The target is a bacterial protein containing a cupin type-2 domain. The site is a patch of strands and loops with a short helical stretch at its edge, and the binder is a helical miniprotein of 65 residues.

Target sequence: MHILNILKESLKPAGRQNYKGGVLELAEKFGAKNLGFHVETLDPKNFSCPYHYHEKEEELFLVLEGEAIVRKNNEFRKVGPGDIIFYEVGSTSAHNMYNHTDLPFKILCVSNNSDTDVCHYPDSNKINQSGKVTQNGVAVEYFHDEEDPAKYWPAHALRGEV

Starting binder: MTEEELAERGRRILAAWDRYFRGDPEPSPEAAAAIEFFRTEPPIRQARRLLRTDPAEFLRLYLAR

Modelled complex:
């Protein structure tokens, strides 16, 4: 029986500079085969991930705590507890998030995992196939050209003025 | 180190990593070091995915070998 109360679990620190927060890996702990799901937090003034979209994997976020700015298709919106954000496949669903506040931001993330998915990073012109990231056909590290993601955001959005 | 030696090393790291996610005790010293590194670079899910599909490339990209 796989029952877990995410309100009582501690998250493990994770992420590099500009992407710091906590993570609770759930899908792998439960041996899930088709669903990806985890809980994460974003530290104040940190990003969730590089701006990206998937060819086959849909994503659903549920905001549990705090506020952040979501960038989706280069539109910027503030989100808070109880908001559902759905990311369809395709280039019009490129997204990432920034915690513009001084408080933690917490989300549940769900996806339908696909071994044949391709993830695209429009800001850095990278693709990710099965964990191998390339830029112009050359294998690069995951965060290559995404080390300081703020450079891809307008200043007003980083201040939460959306 | 040869391509095959890199790949075998990467496969051992992945096996130890999978035991770690199941709640097994601390993996081998090599896998423990890899786990700690990947809390910061790259995201854990992406690291495991690359280890599964191309372990030698993982080692070249992230462990400077």

All structures and binding effects here are computed, and none has been tested by experiment. Each candidate is compared with the incumbent, the best design so far. Initially, the binder's second helix lies by target Gly15 and Arg16, the following loop meets target Tyr142, and the third helix reaches target Asn113, Asn128 and Ser130.

The first candidate combines D24E and L59V. Neither binder Asp24, in a loop, nor Leu59, in the fourth helix, has steady contact with the target. Predicted binding is essentially unchanged, and the incumbent stays. The new residues also sit clear of the interface, which probably explains the tolerance. Elsewhere, binder Arg65 gains a salt bridge to target Glu141, to no evident benefit.

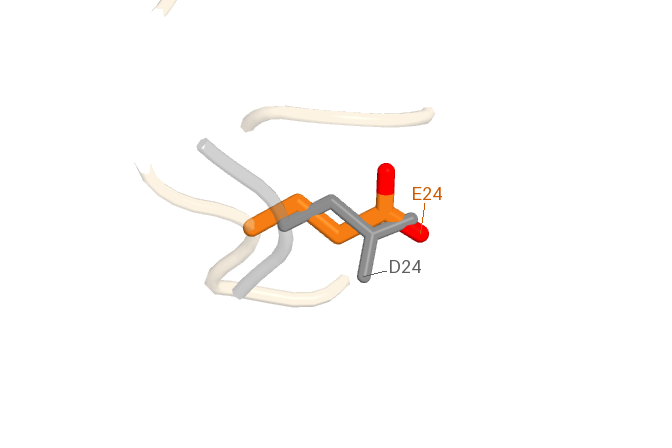
D24E has no target residue near enough to draw; close-ups show the old side chain in gray, the new one in orange and target residues in blue. These views use one predicted model apiece and draw its polar contacts as dashes; the text follows the consensus of the predictions, so the two can differ.

P42M alters the loop between the second and third helices, where binder Pro42 only grazes target Tyr142 and Phe143. Predicted affinity rises sharply, and this candidate becomes the incumbent. Met42 rests against target Tyr142, while binder Ile44 now meets target Glu25. Methionine's long, flexible, nonpolar side chain probably reaches an aromatic surface that proline's compact ring could hardly cover.

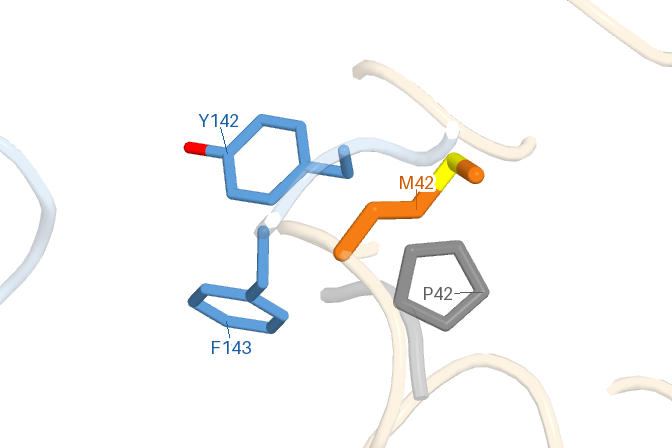
P42M is shown with target Tyr142 and Phe143.

P25A replaces a binder loop proline that makes no lasting target contact. The result is a large predicted loss, so the change is dropped. Ala25 has no steady partner either, and the small contact shifts elsewhere do not explain the outcome. Proline restricts backbone motion, so it may help hold the binder in shape.

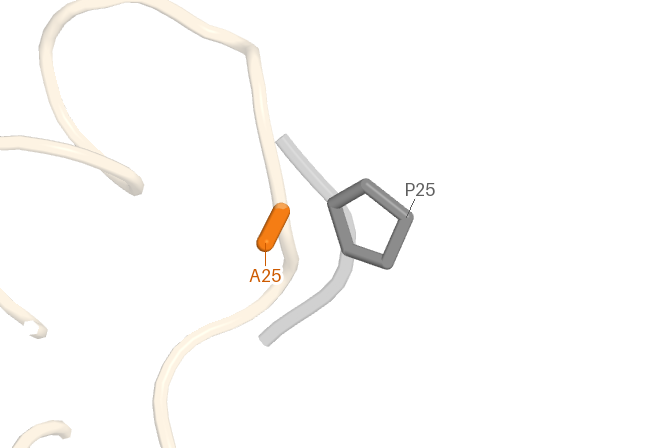
P25A is shown without target residues, as none lies close enough.

Next come T40G and P43S. Binder Thr40, in the second helix, brushes target Gly15, Arg16 and Phe143, while loop residue Pro43 lies against target Tyr142. Computed binding drops steeply, and the pair is discarded. The model cannot place this binder reliably, leaving no new contacts to interpret. Both changes add flexibility and remove nonpolar surface, but their effects cannot be separated.

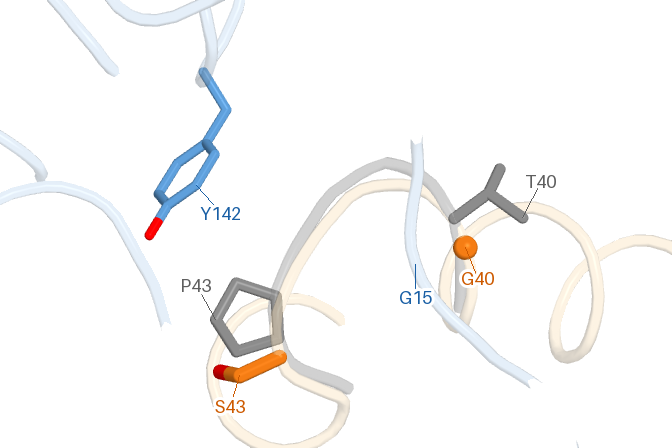
T40G and P43S are shown with target Gly15 and Tyr142.

Q46E and T53S both fall in the third helix. Binder Gln46 hydrogen-bonds to target Asn128, and Thr53 sits against target Ser130, hydrogen-bonding to its backbone. Predicted binding is improved, and both changes join Met42 in the incumbent. Glu46 and Ser53 preserve those interactions, and binder Arg39 adds contact with target Ala14. A carboxylate may accept the Asn128 hydrogen bond more strongly, but the contacts offer no clear explanation, and neither change can be credited alone.

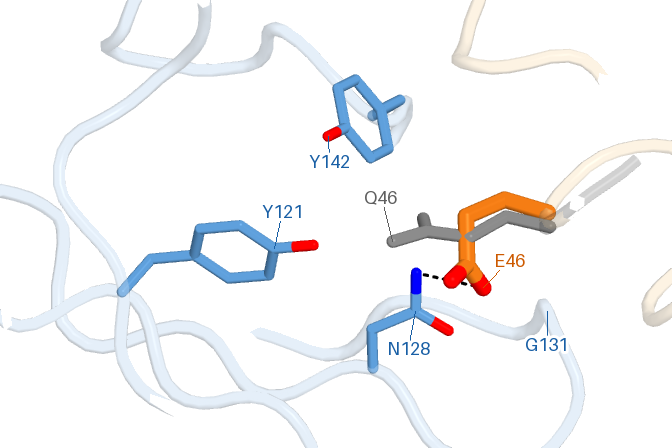
Q46E is shown with target Tyr121, Asn128, Gly131 and Tyr142.

R49Q removes a charge from the third helix, where binder Arg49 forms a salt bridge with target Glu57 and leans on target Ser130. Predicted affinity holds about level, so the incumbent remains. Gln49 keeps the Ser130 contact but gives up the bridge. That bridge seems dispensable, perhaps because binder Arg45 also pairs with target Glu57.

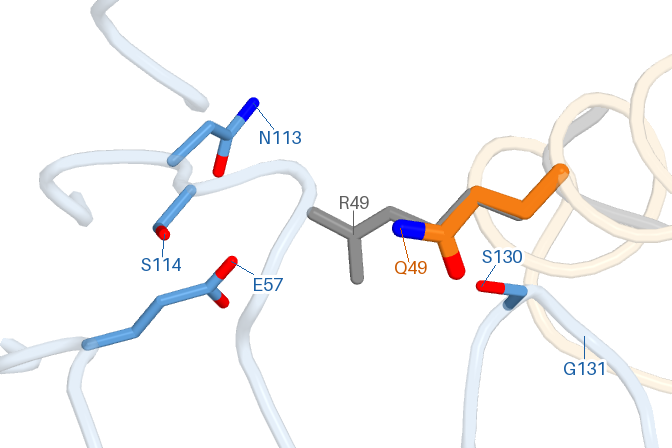
R49Q is shown with target Glu57, Asn113, Ser114, Ser130 and Gly131.

In L50S, the residue replaced is binder Leu50, which covers target Gly131 from the third helix. Computed binding goes down, and leucine is retained. Ser50 still touches Gly131 and even hydrogen-bonds to its backbone, but binder Arg52 loses its salt bridge to target Asp115. Glycine leaves a flat surface that leucine may cover better, and a new hydrogen bond need not repay the cost of displacing water.

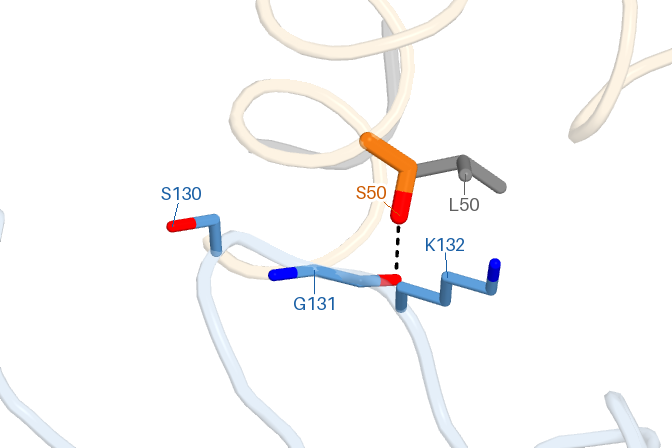
L50S is shown with target Ser130, Gly131 and Lys132.

R22W changes a first-helix residue, binder Arg22, that only skims target Glu28 and Lys29. It is expected to reduce affinity greatly and is not kept. Trp22 presses against target Lys29, while the salt bridges from binder Glu41 to target Arg16 and from binder Arg52 to target Asp115 disappear. The bulky ring may shift the whole binder, trading distant charge pairs for a local contact.

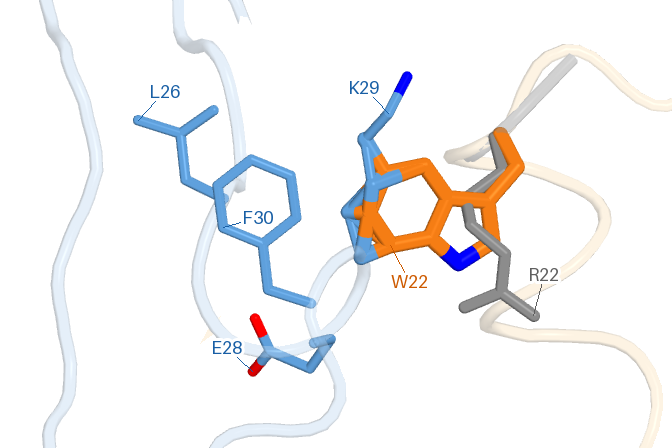
R22W is shown with target Leu26, Glu28, Lys29 and Phe30, the old binder laid onto the new pose.

Another candidate pairs F21L with R45K. Binder Phe21, in the first helix, lies across target Glu25 and Glu28. Binder Arg45, in the third, bridges to target Glu57, hydrogen-bonds to target Ser111 and Asn113, and rests on the latter. Predicted binding is reduced, leaving the incumbent in place. Leu21 keeps its partners and adds target Lys29, while Lys45 keeps the polar bonds but loses the packing against Asn113. Arginine's broad, flat tip may fit better, though either change could be responsible.

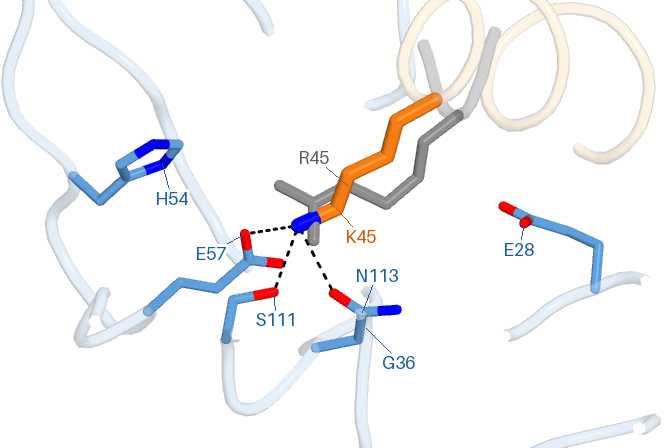
R45K is shown with target Glu28, Gly36, His54, Glu57, Ser111 and Asn113.

R49L and R52H replace third-helix arginines: binder Arg49 contacts target Glu57 and Ser130, and Arg52 pairs with target Asp115. Predicted affinity falls, and neither change is adopted. Leu49 retains only Ser130, His52 has no steady partner, and binder Arg45 loses its hydrogen bonds to target Ser111 and Asn113. Since R49Q shed the Glu57 bridge without predicted cost, suspicion falls on the Asp115 bridge, though leucine could also be disturbing nearby Arg45.

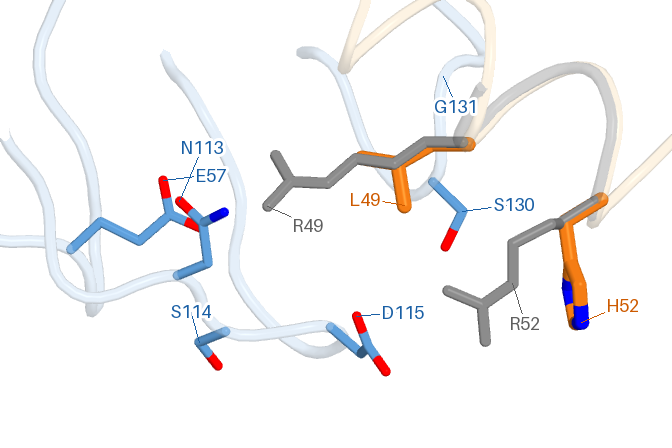
R49L and R52H are shown with target Glu57, Asn113, Ser114, Asp115, Ser130 and Gly131.

E41W acts on the second helix, where binder Glu41 makes a salt bridge with target Arg16. The outcome is a predicted loss, so glutamate stays. Trp41 lies against target Glu141 instead. An aromatic ring on an acidic residue is apparently a poor exchange for a complementary charge pair.

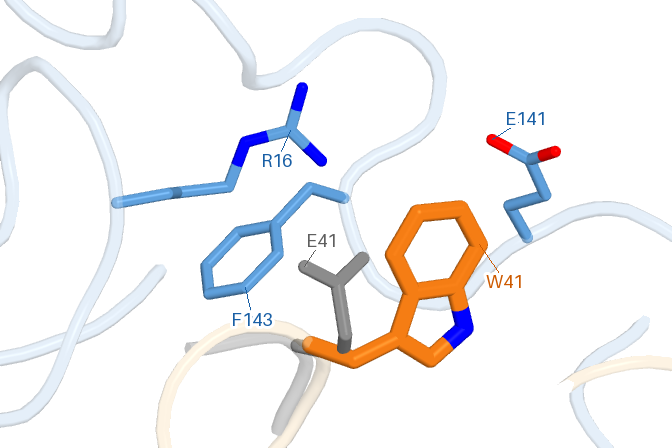
E41W is shown with target Arg16, Glu141 and Phe143.

R39Y also lies in the second helix. Binder Arg39 rests along target Lys12 and Ala14, forms a salt bridge with target Glu25, and shares a backbone hydrogen bond with target Gly15. Computed binding declines, and the incumbent stands. Tyr39 keeps the backbone bond and packs against target Lys12 and Val23, but it lacks the charge to pair with Glu25, a likely source of the loss.

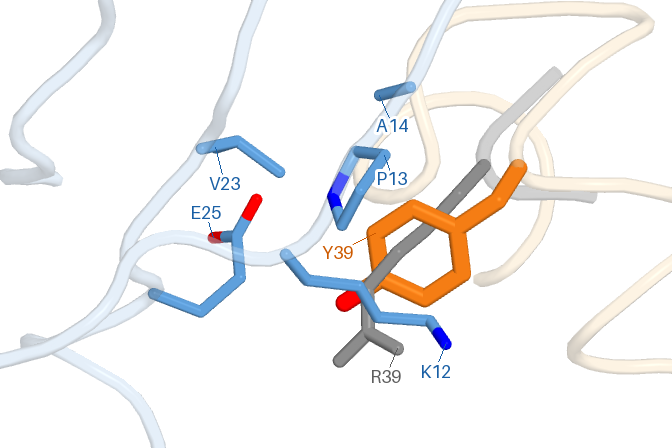
R39Y is shown with target Lys12, Pro13, Ala14, Val23 and Glu25.

R39V and P43I together replace binder Arg39, with its links to target Lys12, Ala14, Gly15 and Glu25, and binder Pro43, which touches target Tyr142. Predicted binding is greatly reduced, and the candidate is set aside. No trustworthy bound arrangement emerges. Valine lacks arginine's reach and charge, and isoleucine lacks proline's rigidity, so either could contribute.

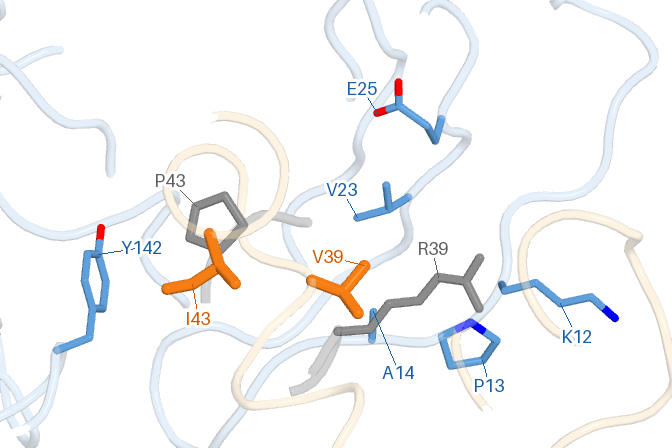
R39V and P43I are shown with target Lys12, Pro13, Ala14, Val23, Glu25 and Tyr142.

R39M puts a long, neutral side chain in place of binder Arg39, the salt-bridge partner of target Glu25. Predicted affinity falls sharply, and arginine is kept. Met39 reproduces the packing on target Lys12 and Ala14 and the backbone bond to target Gly15. With the bridge missing and those contacts intact, arginine's charged tip looks like the important feature.

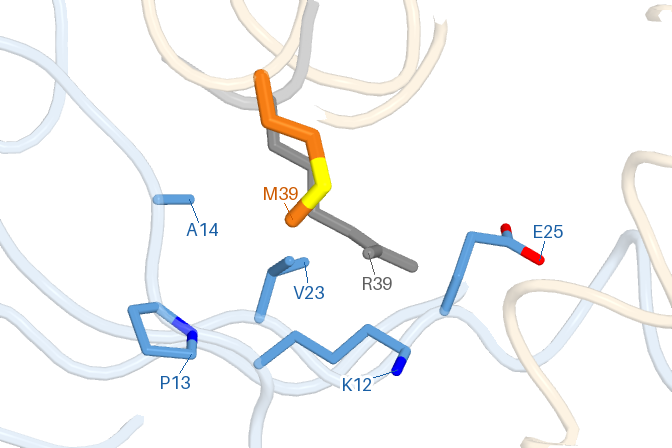
R39M is shown with target Lys12, Pro13, Ala14, Val23 and Glu25.

F21L appears again, now with M42I. Binder Phe21 covers target Glu25 and Glu28, and binder Met42 meets target Tyr142. The pair brings a large predicted loss and is not carried forward. Both new residues keep those partners, yet the salt bridges to target Arg16 and Asp115 vanish. Isoleucine, branched close to the backbone, may seat the loop differently, although Leu21 may share the blame.

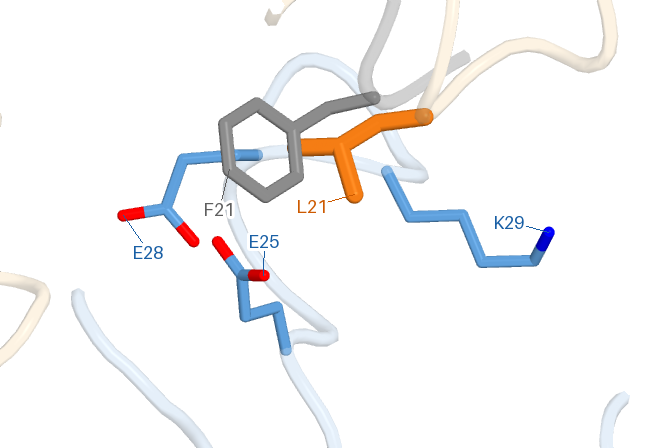
F21L is shown with target Glu25, Glu28 and Lys29.

F21L is then combined with R45H, replacing the binder ring on target Glu25 and Glu28 and the binder arginine bonded to target Glu57, Ser111 and Asn113. Computed binding goes far down, so the incumbent holds. Leu21 touches target Glu25 and Lys29, while His45 makes no steady contact. The milder predicted loss with F21L and R45K suggests that position 45 needs length and positive charge, which short, mostly neutral histidine lacks.

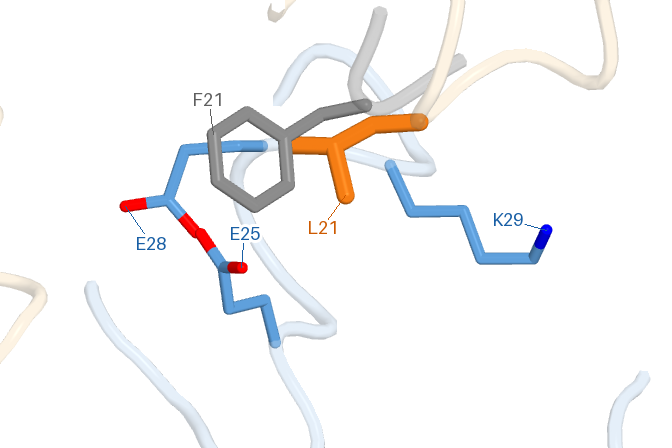
F21L is shown with target Glu25, Glu28 and Lys29.

R39H returns to binder Arg39, whose side chain spans target Lys12, Ala14 and Glu25. The change is expected to reduce affinity severely and is rejected. His39 keeps only the backbone bond to target Gly15, and the bridges to target Arg16 and Asp115 are lost too. Tyrosine, methionine and histidine all forfeit the Glu25 bridge, which plausibly explains their shared direction. The contacts do not settle why tyrosine costs less.

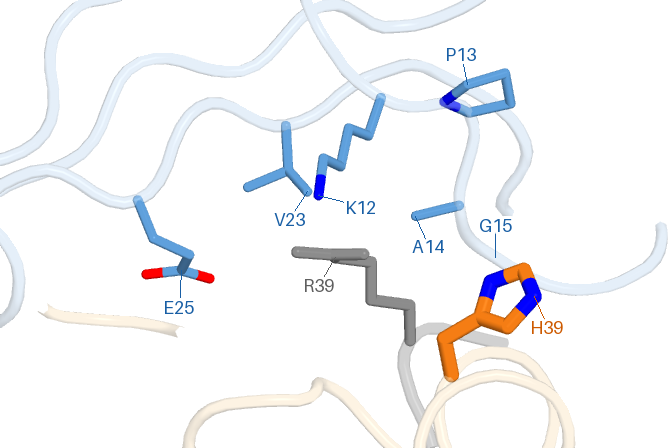
R39H is shown with target Lys12, Pro13, Ala14, Gly15, Val23 and Glu25.

The best design overall carries P42M, Q46E and T53S, with a confidently modeled interface and a large predicted gain over the start.

Final binder: MTEEELAERGRRILAAWDRYFRGDPEPSPEAAAAIEFFRTEMPIREARRLLRSDPAEFLRLYLAR

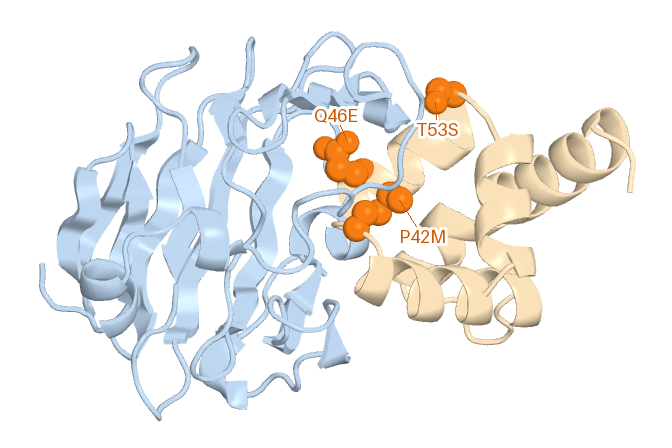
The whole final complex has the target in pale blue, the binder in pale orange and side chains that differ from the start as orange spheres.

Against this target, the predictions favor nonpolar cover for target Tyr142, supplied by binder Met42 beside Pro43, along with well-placed charges. These are binder Arg39 for target Glu25, binder Glu41 for target Arg16, and a long, positive side chain at binder position 45 for target Glu57, Ser111 and Asn113. Binder Arg52 paired with target Asp115 also looks useful, though it was never changed alone.

The models prefer binder Leu50 to serine over target Gly131, and favor binder Glu46 and Ser53, as a pair, for hydrogen bonds to target Asn128 and Ser130. Binder Phe21 is the safer choice over target Glu25 and Glu28, although its replacement was never isolated. Binder positions 24, 49 and 59 appear to tolerate the conservative changes tried.

The predictions argue against neutral residues at binder position 39, tryptophan at 22 or 41, and histidine at 45. They also favor keeping binder Pro25 and, less certainly, Pro43, since a residue that shapes a loop may matter even when it never touches the target.